Biochemist: The target is ribosomal RNA small subunit methyltransferase G from Alphaproteobacteria, or possibly one domain of it, and the binder is a nanobody.

Target sequence: MDSSCFLFSKEVSDKLEVYYGLIKSWQNKYNLIGSSTLKNTWERHFIDSAQLFSLLPEEKKKSFVYDIGSGAGFPGMVLAIMGRKDIILCESNAKKCNFLEEVKKKTGANVIIDNIRAEALPLNSAVAVTARAVSSLSTLLKISLPLLSKNGVCIFPKGINWKKELLFAQKRFHIDYKLVKSITSEKSSIIVINEARKKNA

Starting nanobody: QVQLVESGGGLVQAGGSLRLSCAASGSISGAVMSGWYRQAPGKQRELVAAILRFGITIYADSVKGRFTLSRDNAKNTVYLQMNSLKPEDTAVYYCNVLTGGFYWGQGTQVTVSS

Predicted complex (target, then binder):
Amino acid sequence: MDSSCFLFSKEVSDKLEVYYGLIKSWQNKYNLIGSSTLKNTWERHFIDSAQLFSLLPEEKKKSFVYDIGSGAGFPGMVLAIMGRKDIILCESNAKKCNFLEEVKKKTGANVIIDNIRAEALPLNSAVAVTARAVSSLSTLLKISLPLLSKNGVCIFPKGINWKKELLFAQKRFHIDYKLVKSITSEKSSIIVINEARKKNA
Amino acid sequence: QVQLVESGGGLVQAGGSLRLSCAASGSISGAVMSGWYRQAPGKQRELVAAILRFGITIYADSVKGRFTLSRDNAKNTVYLQMNSLKPEDTAVYYCNVLTGGFYWGQGTQVTVSS
């Protein structure tokens, strides 16, 4: 694992603490994260997101990292606070977008929050697509593949069912992928997809 | 409100060893993450090694196999055993603990002469 995924300078650390505080203050009203993860928010959400940083391709002009179904901003907001300048958080729920705007305001994160369905994003404009805990792998590929620019990648952290999801997606797609071991759970994996195409009927 | 004090830095010849210690003023047994970062002149601070609450350890690729992170909960101390040191390991080494917030030590200088 590249050590750059943990660039927690003093400045980044301070911003992540602000973000953590905002999650705690808004959680009762908006259910930003699953209640079962509240006691382990740093591991289950922040560290789990941060480990993706070293997997992101280099920034390119007029191309972006789309974080689909960002919710409370995981992983995209964390990656932006860590230093990415090309993150677009795509979230269709207006209340969650309001929360994300507050995080942006209080941390100074260099992100765009787009209250849009992922299907409406510009085609061929993503250096990467990230998504965490939002859909099946097969559904994510259907949405994400048209968005990828040349050599764009998908980076999808998956829970304990990642192998089953991968096998199911492989029935519908030819997938060129690699697996990256998750540092937050031995039973989880990060699926990095370099290329995929729909199988013929 | 945890204070971290690093020790064990210094000047060492290439191929040598050093052991860094980070003593915490309070318990670190429940810390989310405990570990070491380093910063060479003109470079960004980078992770060297960390141990997560549930026992997963991570190492930078550049130090894997040469450095060993350990934790002594009874002494509230995190150790970094650095073997086969190279000039490229020259940096200020910072202890870092995530427990209810981020805590940083003042840093200890490690200089590896060729």

Where is the site?

Structural biologist: It combines helical residues of the target, including Phe6, Ser13, Leu16, Glu17, Trp42, Glu43 and Ile47, with loops around Phe8 and Ile183. Numbering runs sequentially along each chain, with no antibody scheme. Every structure and outcome here is computed, with no experimental check.

Biochemist: Each step is compared with the reference, the best design so far. What does Phe102→Gly do in the nanobody's CDR3?

Structural biologist: Predicted affinity falls sharply. Phe102 lies against the target's Phe8, Ser13, Leu16, Glu17 and Trp42, and its backbone hydrogen-bonds to Glu17. With glycine, the nanobody cannot be placed reliably. Removing the ring presumably leaves a largely hydrophobic pocket empty.

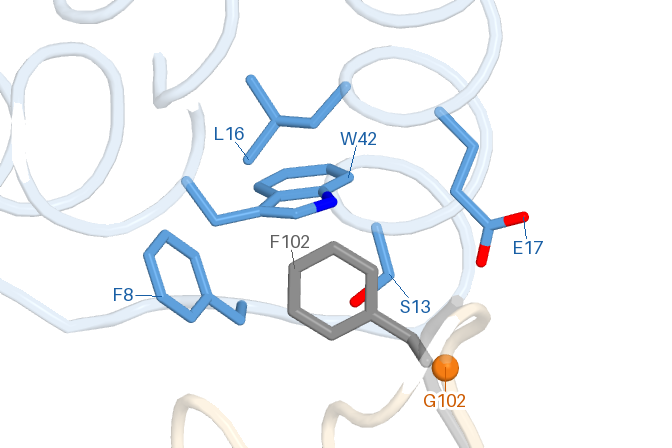
Phe102→Gly overlaid on the reference pose near Phe8, Leu16 and Trp42, with the old side chain gray, the new residue orange and target residues blue. These views use one predicted model apiece and draw its polar contacts as dashes; the text follows the consensus of the predictions, so the two can differ.

Biochemist: And Phe102→Gln?

Structural biologist: That is expected to hurt badly, again leaving no trustworthy pose. Glutamine has some length, but its polar amide is probably a poor partner for the target's Phe8, Leu16 and Trp42.

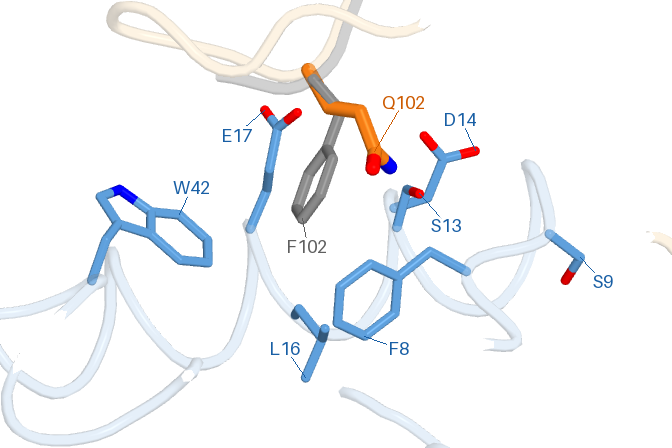
Phe102→Gln overlaid on the reference pose among the target's Phe8, Ser13, Leu16, Glu17 and Trp42.

Biochemist: What about Arg53→His/Phe102→Ile?

Structural biologist: Predicted affinity drops steeply, and the pose becomes uncertain. In the reference, Arg53 of CDR2 forms a salt bridge with the target's Glu43 and a hydrogen bond with its Asn40. Histidine is shorter and mostly neutral, while isoleucine replaces a flat ring with a branched chain. The blame cannot be divided between them.

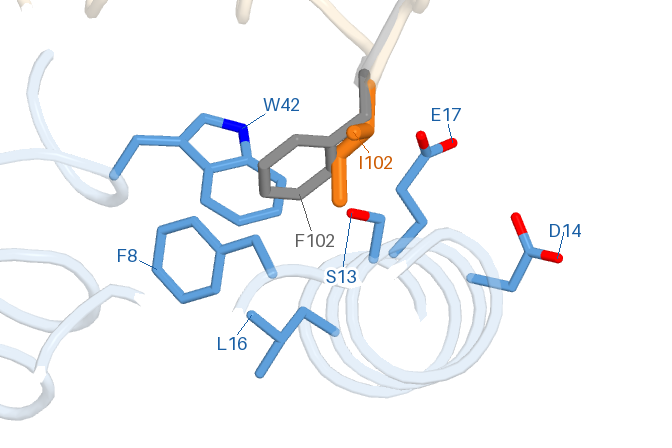
The Phe102→Ile change overlaid on the reference pose near the target's Phe8, Leu16 and Trp42.

Biochemist: Elsewhere in CDR3, how does Leu98→Tyr fare?

Structural biologist: It is expected to hurt a great deal. Leu98 rests against the target's Trp42, and with tyrosine no dependable complex emerges. A longer, rigid side chain may not fit that space.

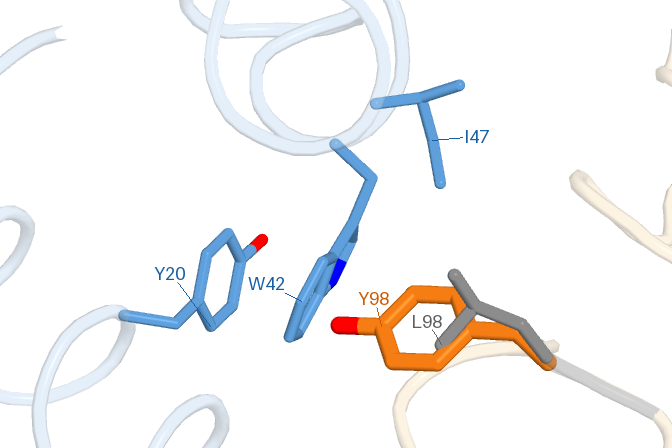
Leu98→Tyr overlaid on the reference pose beside the target's Tyr20, Trp42 and Ile47.

Biochemist: What happens with Leu52→Phe in CDR2?

Structural biologist: Predicted affinity rises, and this becomes the reference. Leucine touches only the target's Ile183, whereas phenylalanine also reaches its Phe6 and Ile47. The larger ring seems to bridge hydrophobic residues from separate parts of the target chain, burying more nonpolar surface.

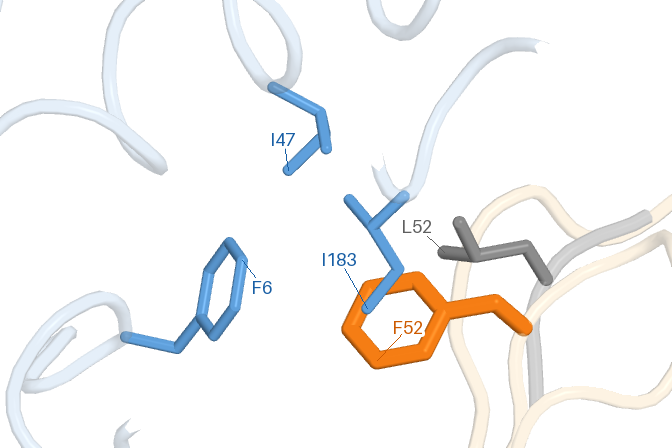
Leu52→Phe with the target's Phe6, Ile47 and Ile183.

Biochemist: With Phe52 in place, what does Phe102→Leu do?

Structural biologist: It is expected to hurt severely. The ring's contacts around the target's Phe8, Leu16 and Trp42 give way to an unreliable pose. Leucine is nonpolar too, so hydrophobicity alone appears insufficient. The size and flatness of the ring probably matter.

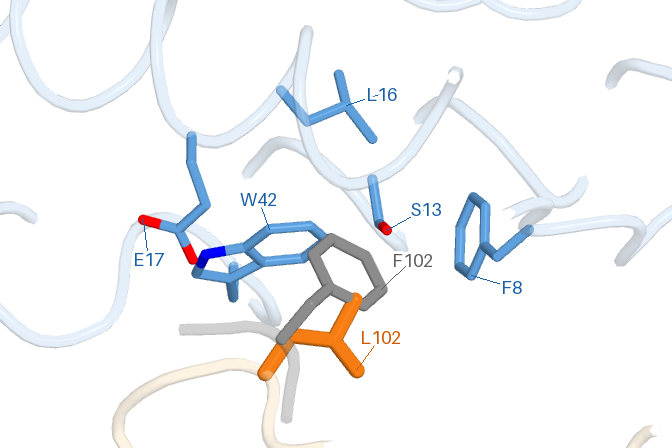
Phe102→Leu near the target's Phe8, Ser13, Leu16, Glu17 and Trp42.

Biochemist: And Leu98→Phe?

Structural biologist: Predicted affinity falls a long way. Leu98 now touches the target's Ile47 as well as Trp42, and the variant has no convincing placement. Since phenylalanine fares like tyrosine, ring bulk is a likelier problem than the hydroxyl.

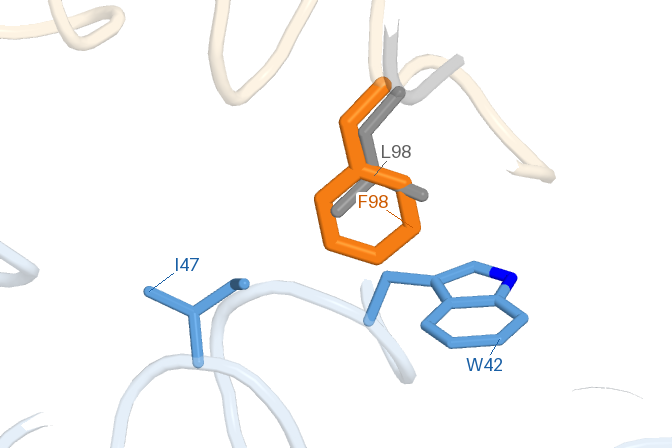
Leu98→Phe beside the target's Trp42 and Ile47.

Biochemist: What comes of Phe52→Pro/Phe102→Leu?

Structural biologist: A large fall in predicted affinity, with the pose left in doubt. Proline removes the ring that spans the target's Phe6, Ile47 and Ile183, and it constrains the backbone. But Leu102 alone already gives a similar result, so this step says little about proline.

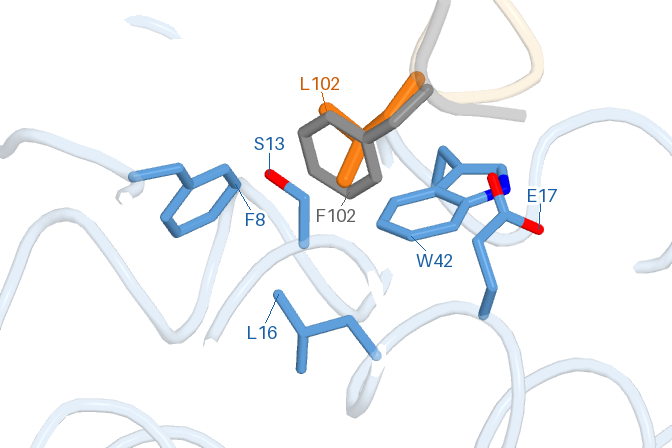
The Phe102→Leu change near the target's Phe8, Leu16 and Trp42.

Biochemist: How about Arg53→Gln/Phe102→Arg?

Structural biologist: The pair is expected to hurt heavily, and the nanobody adopts a different pose. Gln53 loses the salt bridge to the target's Glu43 and finds no lasting partner. Arg102 sits away from the original pocket, pairing with the target's Asp114 and touching its Ile116. A charge would plausibly be unwelcome in that pocket, though neither change is isolated. A new salt bridge need not mean a better design.

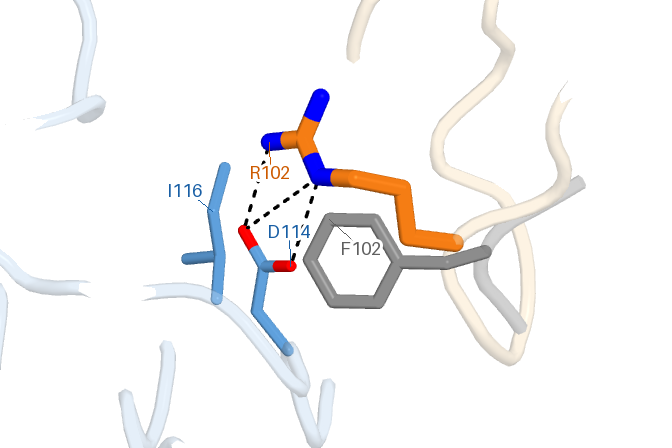
The Phe102→Arg change by the target's Asp114 and Ile116, with the old binder laid onto the new pose.

Biochemist: What about Phe54→Ile/Gly100→Asp, in CDR2 and CDR3?

Structural biologist: Together they are expected to help, and both enter the reference. Phe54 only grazes the target's Glu43, while Ile54 settles against its Ile183, Thr184 and Ser185. Gly100 scarcely meets the target's Trp42, while Asp100 makes a backbone hydrogen bond to it. The nanobody's Val32 also gains contact with the target's Ile47, and Arg53 lies closer along Glu43. The interface looks better seated, but neither change can be credited alone.

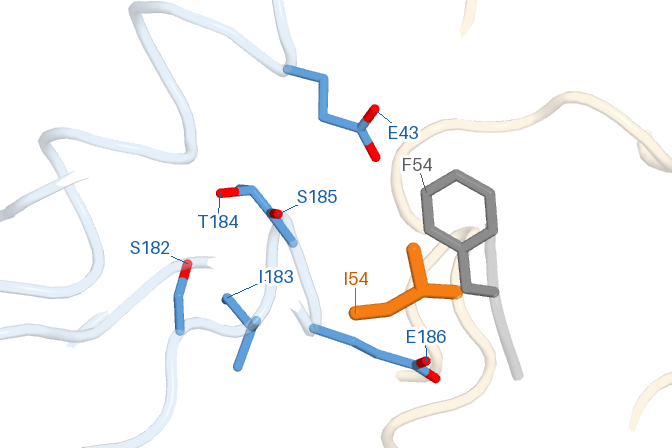
The Phe54→Ile change with the target's Glu43 and the loop from Ser182 to Glu186.

Biochemist: What does Phe102→Tyr do?

Structural biologist: Predicted affinity plunges, and no credible pose remains. Tyrosine keeps the ring and adds only a hydroxyl. I infer that the pocket by the target's Phe8, Leu16 and Trp42 fits phenylalanine closely, without room or a partner for that polar tip.

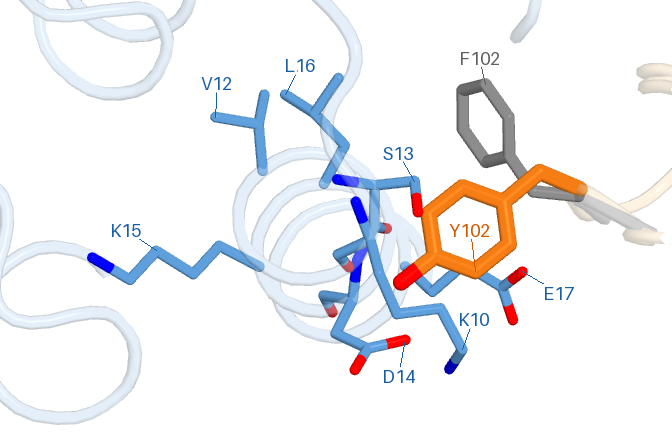
Phe102→Tyr overlaid on the reference pose near the target's Ser13, Leu16 and Glu17.

Biochemist: And Tyr59→Ile in CDR2?

Structural biologist: Predicted affinity is essentially unchanged, so the reference stays. Tyr59 just brushes the target's Ser3. Isoleucine makes no persistent contact, while the neighboring Ile58 picks up Ser3. Position 59 seems too peripheral for this swap to matter.

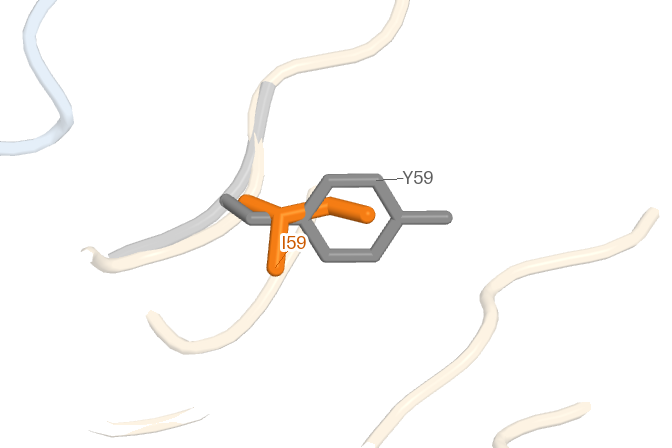
Tyr59→Ile, with no target residue near enough to draw.

Biochemist: In CDR1, how does Val32→Gln fare?

Structural biologist: It is expected to hurt considerably. Valine sits against the target's Glu43 and Ile47. Glutamine keeps Glu43 but trades Ile47 for Trp42. A compact nonpolar group probably suits this spot better than a longer polar one.

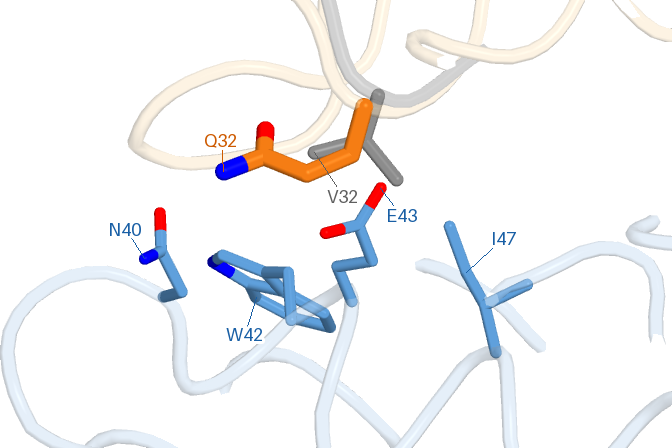
Val32→Gln among the target's Asn40, Trp42, Glu43 and Ile47.

Biochemist: What about Arg53→Ala?

Structural biologist: Predicted affinity holds about level, and the reference keeps arginine. The salt bridge to the target's Glu43 disappears, with alanine making only glancing contact, while the nanobody's framework Leu47 gains contact with the target's Phe6. The bridge appears dispensable, perhaps because pairing charges barely repays the cost of stripping away their water.

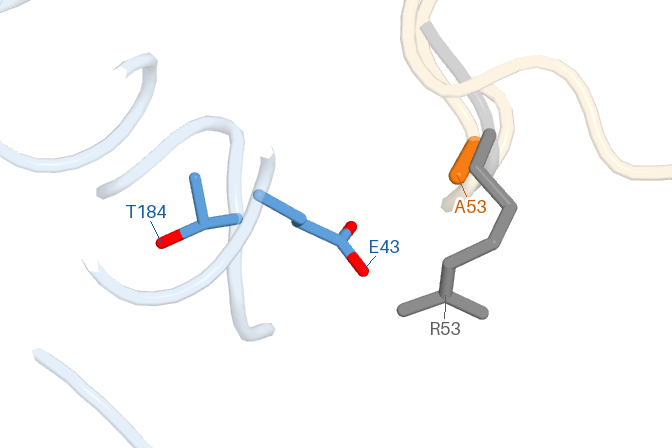
Arg53→Ala near the target's Glu43 and Thr184.

Biochemist: And Arg53→Asp?

Structural biologist: That is expected to hurt greatly, and the complex can no longer be modelled with confidence. Aspartate would put a negative charge near the target's Glu43. Given the alanine result, repulsion is a more plausible cause than the missing salt bridge.

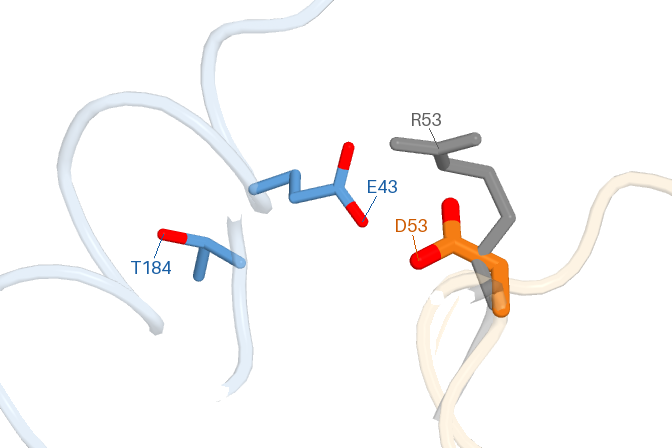
Arg53→Asp overlaid on the reference pose near the target's Glu43 and Thr184.

Biochemist: What happens with Thr99→Arg in CDR3?

Structural biologist: Predicted affinity rises, and Arg99 joins the reference. Both threonine and arginine only skim the target's Trp42, so the contacts do not explain the gain.

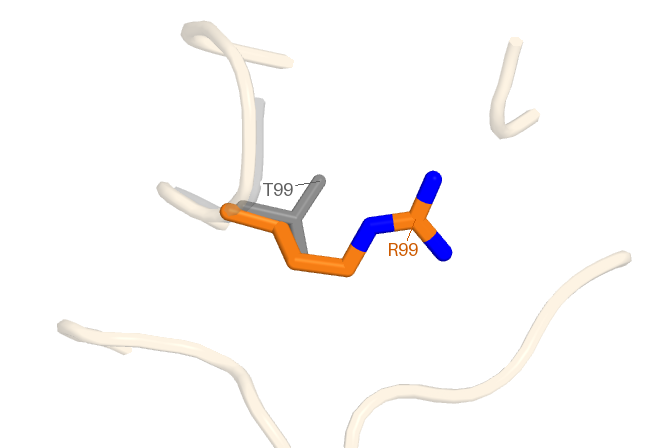
Thr99→Arg, with no target residue close enough to be shown.

Biochemist: How does Arg53→Phe compare with that reference?

Structural biologist: It is expected to hurt. Phenylalanine touches the target's Glu43 and Thr184 but cannot form the salt bridge. The nanobody's Val32 gains contact with the target's Trp42, while Asp100 loses its backbone hydrogen bond to that residue. Since alanine is tolerated, the bulky ring may be disturbing how the neighboring loops sit.

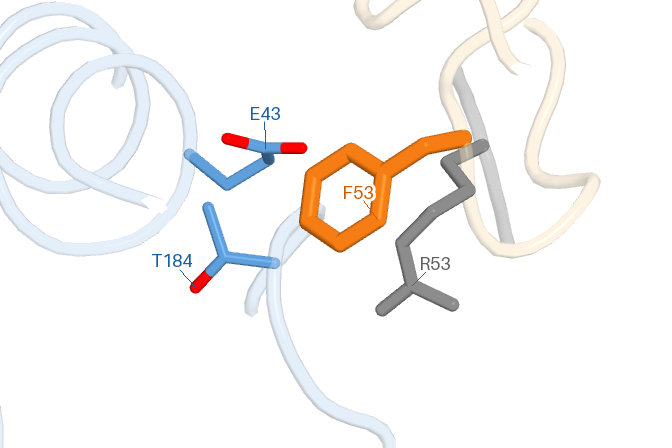
Arg53→Phe beside the target's Glu43 and Thr184.

Biochemist: And Gly101→Tyr in CDR3?

Structural biologist: Predicted affinity falls sharply. Glycine lightly touches the target's Glu17 and Trp42. Tyrosine leans on Glu17, and Arg99 gains a backbone hydrogen bond to Trp42. However, the nanobody's Val32 loses the target's Ile47, and its Trp104 loses both contact with Lys10 and a hydrogen bond to Ser13. The added bulk, or the loss of glycine's flexibility, probably shifts the binder.

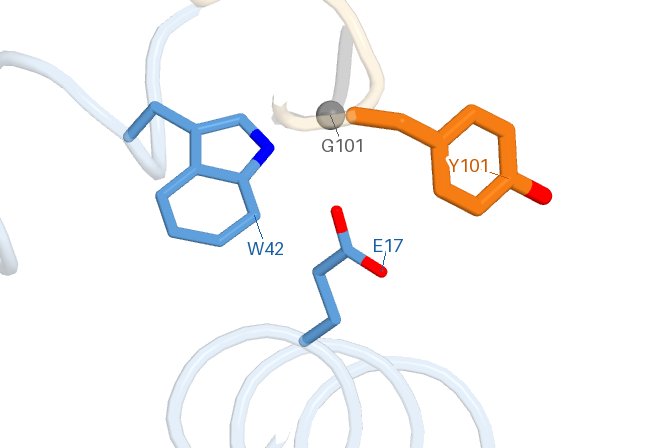
Gly101→Tyr with the target's Glu17 and Trp42.

Biochemist: Which design comes out best overall?

Structural biologist: The one carrying Leu52→Phe/Phe54→Ile/Thr99→Arg/Gly100→Asp. Its predicted affinity is far above that of the starting nanobody, and its interface is modelled with confidence.

Final sequence: QVQLVESGGGLVQAGGSLRLSCAASGSISGAVMSGWYRQAPGKQRELVAAIFRIGITIYADSVKGRFTLSRDNAKNTVYLQMNSLKPEDTAVYYCNVLRDGFYWGQGTQVTVSS

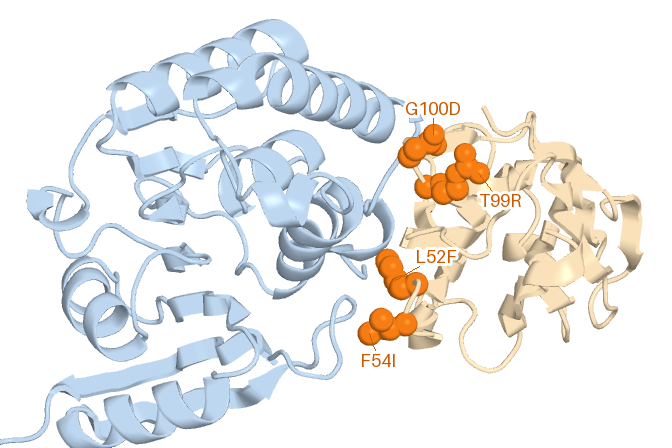
The whole final complex, with the target pale blue, the binder pale orange and side chains that differ from the start as orange spheres.

Biochemist: So what does this target want from a binder?

Structural biologist: The predictions favor hydrophobic side chains of closely matched shape. Above all, they favor phenylalanine at binder position 102, against the target's Phe8, Leu16 and Trp42, where even leucine or tyrosine is expected to hurt badly. They favor compact nonpolar residues, Leu98 and Val32, beside the target's Ile47, and a larger ring, Phe52, between its Ile47 and Ile183. Ile54 against the Ile183 loop and Asp100 by Trp42 are favored as a pair, and Arg99 for reasons that remain unclear.

The binder's Met33, Tyr37 and Trp104 surround the target's Phe8, and its Ile56 meets Ile183, though no step varies them. Its Asp61 lies near the like-charged target Asp2, a possible liability that is also untested.

Position 53 accepts arginine or alanine, but the predictions argue against an acid or a bulky ring there, next to the target's Glu43. They also argue against aromatic rings at 98, glutamine at 32, tyrosine in place of Gly101, and every replacement tried for Phe102.